The site on protein translation factor SUI1 homolog poses a mixed chemical problem. Leucines, isoleucines and a phenylalanine lie among charged helical side chains and glycine-containing loops, so a binder has to cover greasy surface without stranding polar groups away from water.

The target sequence is: MVGVCNQCGLPQDLCVCETIAREQQKITIKIEKKKFGKKYTIISGMTREANIEEIFKKMKSKLACGGTAKNGQIELQGDHKVRSKQVLIELGFPQETIDLM

The starting binder is a nanobody: QLQLQESGPGLVKPSETLSLTCTVSGGFITFDDFDWGWIRQPPGKGLEWIGHIDDYRNTYYEPSLENRVTISVDTSKNQFSLKLSSVTAADTAVYYCARIAKLVRRRHRGQGTLVTVSS

Computed backbone of the complex, before any changes:
């Protein structure tokens, strides 16, 4: 245990006190068609506080698909809009912060 | 969706053991990406960490409480619990159970339950 947060009393490793962002950060999930009509699932709106690289790795594994993660966005090959929302909820995102576009 | 609900006696006599249970619904107690723990807020004071179970199932307790506190889990009932022995009036507080999702930097916390230590 490295220390405790002065704001919430939790250990620093567990502290999520980046201002009560109101959890209002919205995550959006939409489908984009790219070259040759191929569909990609685009997940946007994650803050720098989220571990996007690890979230991306888990999403690829759970959805068994390829993709890329850049600039705060996750792009998944294929139409995974609905399942992506479910996986994000399983990872701990509140359902009300995820919008399917 | 995911809900955490504290339950247990609201009144505990000094020197006895405070015992609370957190029932998890809308999800399962797993440890892969989650820590599970207890915090409290004494009247007129800020939140205080009591302890938690980390993603390797190790338990960690606030040092001043360490010799009086036990946190345990029963995955078959989807519950985890707090026992705090030898209570005094200083242990009067609103007690909350919580799940911490470090990967996504989010916390789910119960509504809290007031426990009063009084003769």
């Amino acid at each position: 245990m490295v220390g405790v947060c002065n704001q919430c009393g939790l250990p620093q490793d567990l502290c999520v006190c980046e201002t009560i962002a109101r959890e209002q950060q919205k995550i959006t999930i939409k489908i984009e068609k790219k070259k040759f009509g191929k569909k990609y699932t685009i997940i946007s709106g994650m803050t720098r506080e989220a571990n996007i690289e690890e979230i991306f790795k888990k999403m690829k594994s759970k959805l068994a698909c390829g993709g890329t993660a850049k600039n705060g966005q996750i792009e998944l090959q294929g139409d995974h809009k609905v399942r992506s929302k479910q996986v994000l909820i399983e990872l701990g995102f509140p359902q009300e912060t995820i919008d399917l576009m | 969706q995911l809900q955490l609900q504290e339950s247990g006696p609201g009144l505990v006599k000094p020197s006895e053991t405070l015992s609370l249970t957190c029932t998890v619904s809308g999800g399962f107690i797993t440890f892969d990406d989650f820590d599970w723990g207890w915090i409290r807020q004494p009247p007129g004071k800020g939140l205080e960490w009591i302890g938690h179970i980390d993603d390797y199932r190790n338990t960690y307790y606030e040092p001043s409480l360490e010799n009086r506190v036990t946190i345990s889990v029963d995955t078959s009932k989807n519950q985890f619990s707090l026992k705090l022995s030898s209570v005094t009036a200083a242990d009067t507080a609103v007690y909350y159970c919580a799940r911490i999702a470090k990967l996504v930097r989010r916390r789910h916390r119960g509504q809290g339950t007031l426990v009063t230590v009084s003769s």

Numbering runs sequentially along each chain, without an antibody scheme. All structures and outcomes here are computed, and none is measured. Each trial starts from the best design so far, called the baseline.

## Trial 1: D35Y/R107M

Compared with the starting design, the binder carrying D35Y/R107M shows a predicted gain in affinity. In CDR1, D35 only grazes target L14, while Y35 packs against it. In CDR3, M107 settles onto target L10 and V16, which arginine merely brushed. Both changes put uncharged side chains beside hydrophobic ones, plausibly a better match. This becomes the baseline.

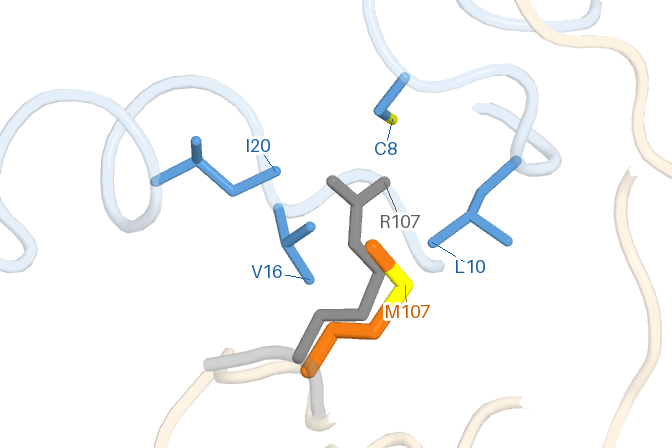
R107M with target C8, L10, V16 and I20, showing the old side chain in gray, the new in orange and target residues in blue. Here and below, any dashes link polar atoms that lie close in one sampled model; the text counts only contacts that most of the models share.

## Trial 2: F34T/R99Y/L103Y/R105M

Once F34T/R99Y/L103Y/R105M is made, the binder is expected to grip far more loosely than the baseline. Beforehand, F34 rests on target L91, and L103 in CDR3 lies against target N51, E54, I55 and K58. The variant cannot be placed reliably, so its new contacts are unknown.

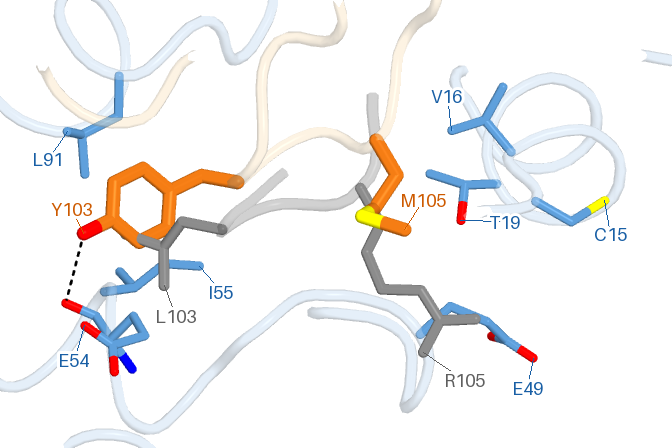
L103Y and R105M with target V16, T19, E49, E54, I55 and L91.

## Trial 3: I100V/L103Y

The I100V/L103Y variant's predicted binding underperforms the baseline. I100 packs against target L10, but the shorter valine only skims target L14. Y103 keeps most of leucine's partners but loses target I55, and M107 leaves target V16. Reduced hydrophobic packing may outweigh the contacts gained elsewhere.

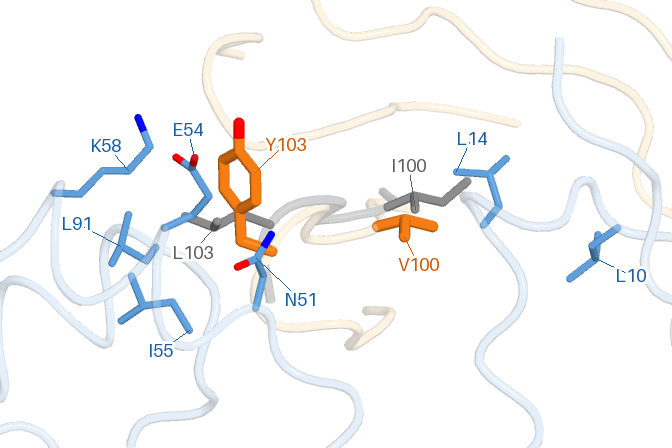
L103Y and I100V with target L10, L14, N51, E54, I55 and K58.

## Trial 4: R99K/R105Y/R106D/H108S

Introducing R99K/R105Y/R106D/H108S into CDR3 sharply lowers predicted affinity. In the baseline, R106 lies against target T19, F93 and P94. Aspartate is shorter and oppositely charged, which could disrupt that fit, but no dependable structure emerges to confirm it.

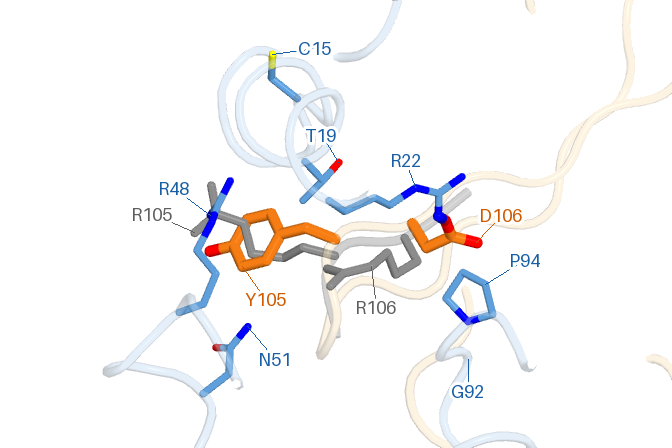
R105Y and R106D with target T19, R22, R48, G92 and P94.

## Trial 5: D33N/R99S/R105N/M107Q

In the D33N/R99S/R105N/M107Q variant, the modelled bond with the target is weaker than in the baseline. Position 33 trades a salt bridge with target K58 for a hydrogen bond to the backbone of target L91. The more polar Q107 loses target V16, which N105 picks up. Binder L103 and V104 both leave target I55, and new polar contacts apparently fail to compensate.

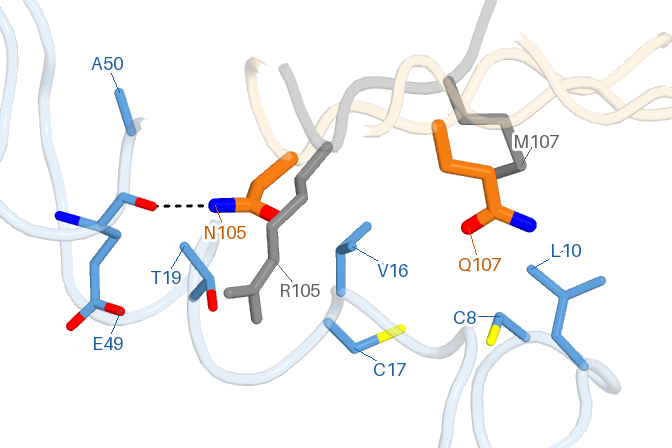
R105N and M107Q with target L10, V16, T19 and E49.

## Trial 6: R99I/A101S/L103Y/R106L

Against the baseline, the binder carrying R99I/A101S/L103Y/R106L shows a large predicted loss of affinity. R99 and A101 originally sit lightly against target G92, while L103 and R106 pack more extensively. CDR3 loses two positive charges and gains a bulky ring, but without a trustworthy pose the cause stays open.

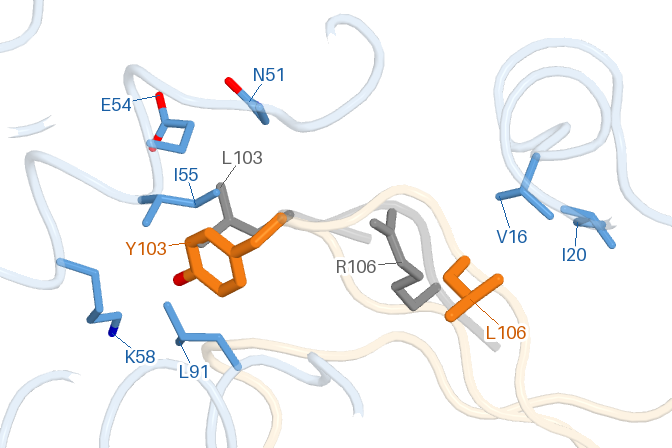
L103Y and R106L with target V16, I20, N51, E54, I55 and K58.

## Trial 7: A101N/L103N/V104I/M107K

With A101N/L103N/V104I/M107K in place, the binder is predicted to hold far more loosely than the baseline. V104 normally nestles among target I55, L91, G92 and F93, where isoleucine may be crowded. N103 and K107 put polar groups at positions that covered hydrophobic surface. Both explanations are tentative, since the variant's placement is uncertain.

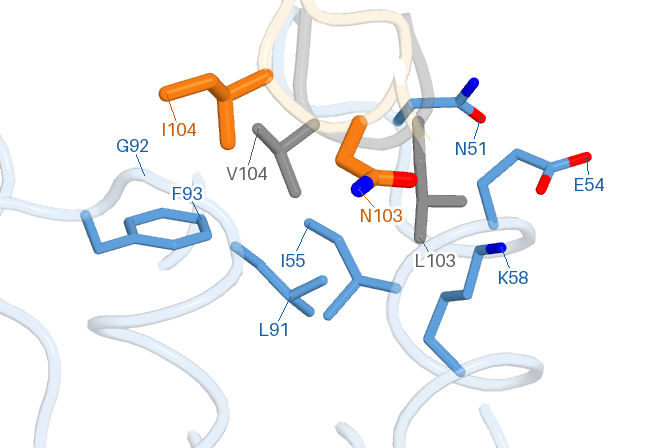
V104I and L103N with target N51, I55, L91, G92 and F93.

## Trial 8: T30N/D33Y/Y35D/K102R

The T30N/D33Y/Y35D/K102R variant falls short of the baseline in computed binding. Y33 replaces the salt bridge to target K58 with packing against target K58, K62 and L91. Positions 35 and 102 still meet target L14, and position 30 stays off the interface. Returning a charged aspartate to that leucine may be costly, though the contacts single out no cause.

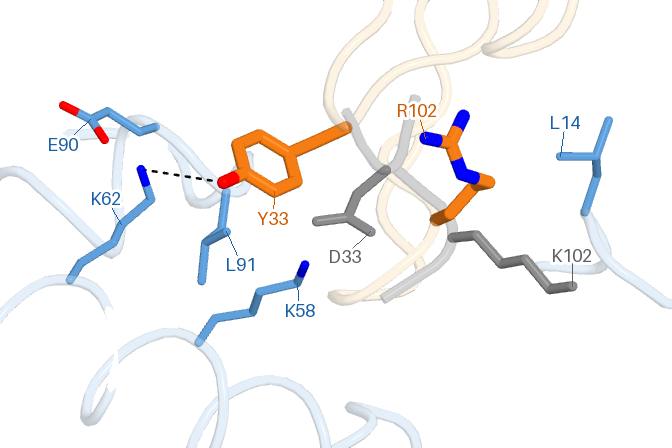
D33Y and K102R with target L14, K58, K62 and L91.

## Trial 9: L103E/R106L

Introducing L103E/R106L greatly lowers expected affinity, and no reliable bound arrangement is found. Glutamate brings negative charge to a position that lay against target E54 and I55, risking repulsion and poor packing. Leucine at 106 lacks the reach and charge of the arginine that spanned target T19, F93 and P94.

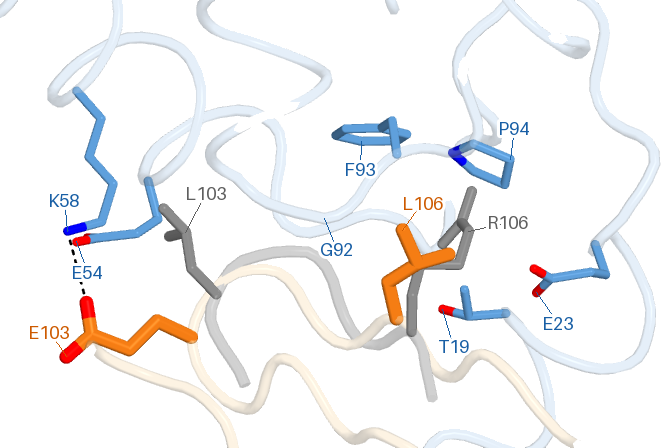
R106L and L103E with target T19, E54, K58, F93 and P94.

## Trial 10: Y35I/R99H

In the Y35I/R99H variant, predicted binding is weaker than in the baseline. Isoleucine still packs against target L14, while H99 loses arginine's light touch on target G92. The cost may be indirect: framework W49 loses its backbone hydrogen bond with target G9, and V104 slips off target I55.

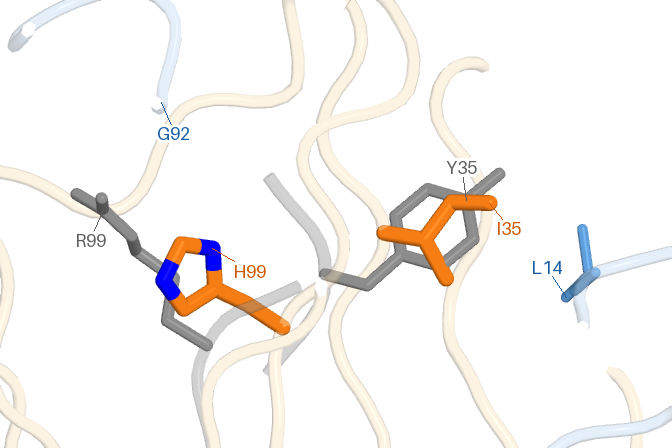
Y35I and R99H with target L14 and G92.

## Trial 11: T30N/T59P

Relative to the baseline, the binder carrying T30N/T59P gains predicted affinity. Neither position 30 in CDR1 nor 59 in CDR2 makes lasting contact with the target, before or after, so contacts do not explain the result. Proline restricts the backbone and might steady its loop. Both changes join the baseline.

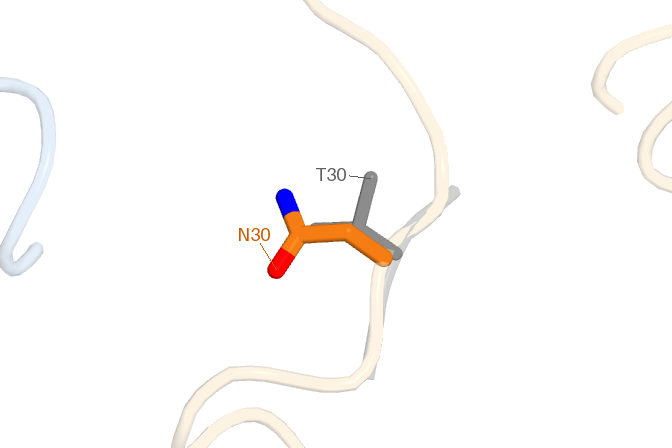
T30N, with no target residue close enough to draw.

## Trial 12: R99N/L103N

Once R99N/L103N is made, the expected grip is far looser than the baseline's. R99 had only brushed target G92, whereas L103 lay along the target helix bearing E54, I55 and K58. Polar asparagine is probably a poor substitute for that packing, although the new complex is too uncertain to inspect.

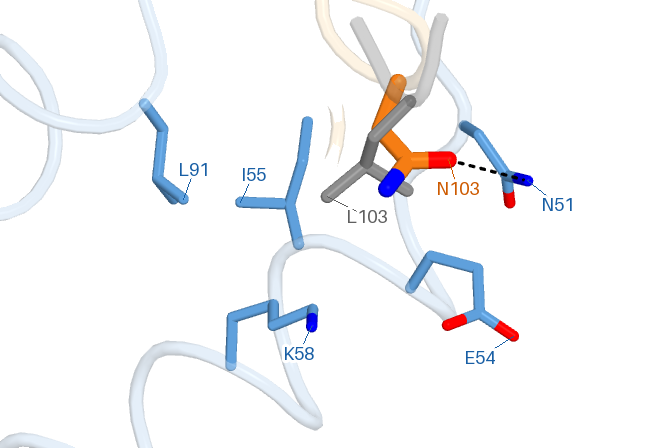
L103N with target N51, E54, I55, K58 and L91.

## Trial 13: D33Y/F34N/Y60H/K102T

The D33Y/F34N/Y60H/K102T variant outperforms the baseline in modelled binding. D33 paired with target K58 but also sat near the like-charged target E54. Neutral tyrosine packs against both, possibly relieving repulsion, though its presence in trial 8 shows that it guarantees no gain.

N34 gives up phenylalanine's packing on target L91 and G92, while R99 gains a hydrogen bond to the backbone of target E90. Position 60 remains out of contact, and 102 still grazes target N51. All four changes carry forward.

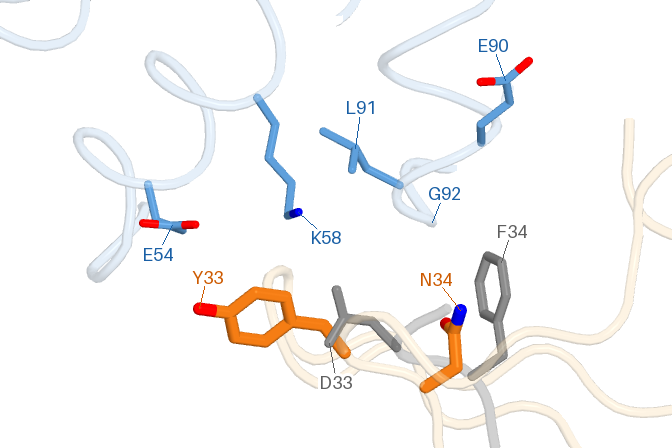
D33Y and F34N with target E54, K58, E90, L91 and G92.

## Trial 14: Y35D/D55E/N58I/T102K

Introducing Y35D/D55E/N58I/T102K lowers predicted affinity steeply. Aspartate scarcely reaches target L14, where tyrosine packed, and the other new side chains make no stable contact. V104 also loses target I55, and R106 loses a salt bridge with target E49. Together, these losses probably exceed the packing recovered elsewhere.

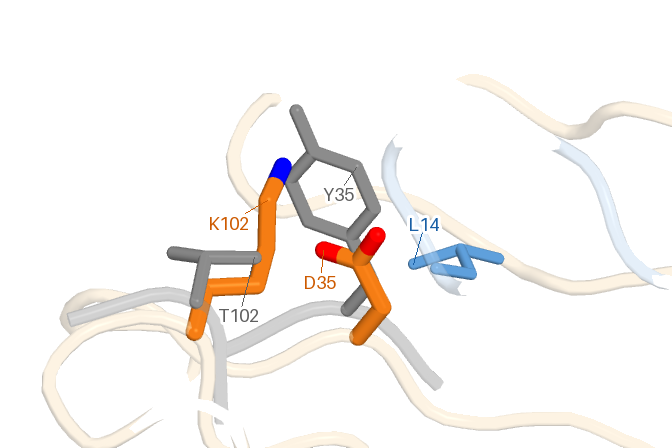
Y35D and T102K with target L14.

## Trial 15: D32E/Y33Q/R99N/R106N

In the D32E/Y33Q/R99N/R106N variant, computed binding is much weaker than in the baseline. E32 drops the salt bridge to target K58, Q33 only skims target E54 and K58, and N99 no longer reaches target E90. N106 hydrogen-bonds to the backbone of target G92 but forfeits the salt bridge with target E49. Losing so many polar links plausibly explains the decline.

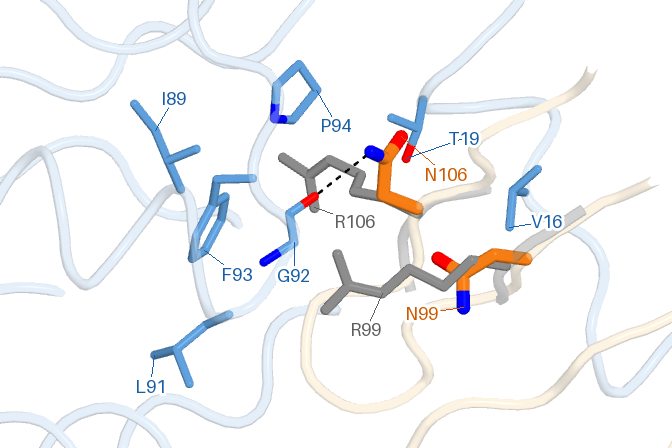
R106N and R99N with target T19, L91, G92, F93 and P94.

## Trial 16: Y33L/R99H

Compared with the baseline, the binder carrying Y33L/R99H shows a large predicted loss of affinity. Leucine removes the ring that lay against target E54 and K58, and histidine may be too short to reach the backbone of target E90. No convincing pose is available to check either idea.

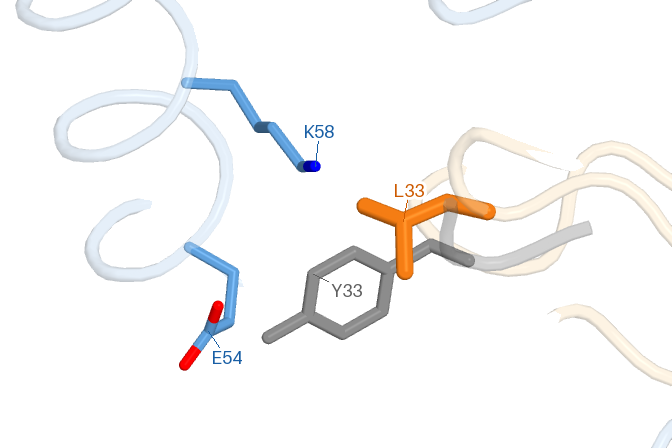
Y33L with target E54 and K58.

## What this target wants

The best design comes from trial 13 and carries T30N/D33Y/F34N/D35Y/T59P/Y60H/K102T/R107M. It is predicted to bind far better than the start, with moderate confidence in its interface.

Its sequence is: QLQLQESGPGLVKPSETLSLTCTVSGGFINFDYNYWGWIRQPPGKGLEWIGHIDDYRNPHYEPSLENRVTISVDTSKNQFSLKLSSVTAADTAVYYCARIATLVRRMHRGQGTLVTVSS

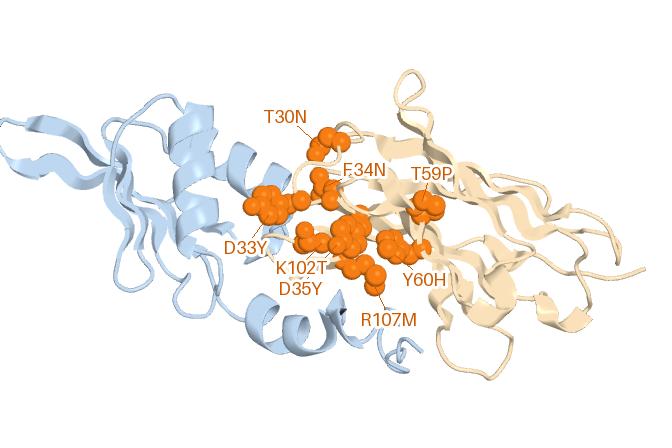
The whole final complex, with the target in pale blue, the binder in pale orange and side chains that differ from the start as orange spheres.

Every trial combines changes, so preferences at single positions are inferences. The predictions favor hydrophobic cover for target L10, L14 and V16, supplied by binder Y35, I100 and M107, with framework L47 and W49 against the neighboring target loop. They also favor aliphatic side chains at binder 103 and 104, which meet around target I55.

Around that core, the predictions favor long arginines at binder 99 and 106, reaching the backbone of target E90 and the charge of target E49. For target K58, they favor an aspartate at binder 32 alongside a neutral aromatic ring at 33.

They argue against aspartate at binder 35, polar side chains at 103 or 107, and tyrosine at 103. Every variant that replaces binder R99, L103, R105 or R106 is predicted to bind more weakly, so these are the residues to preserve first.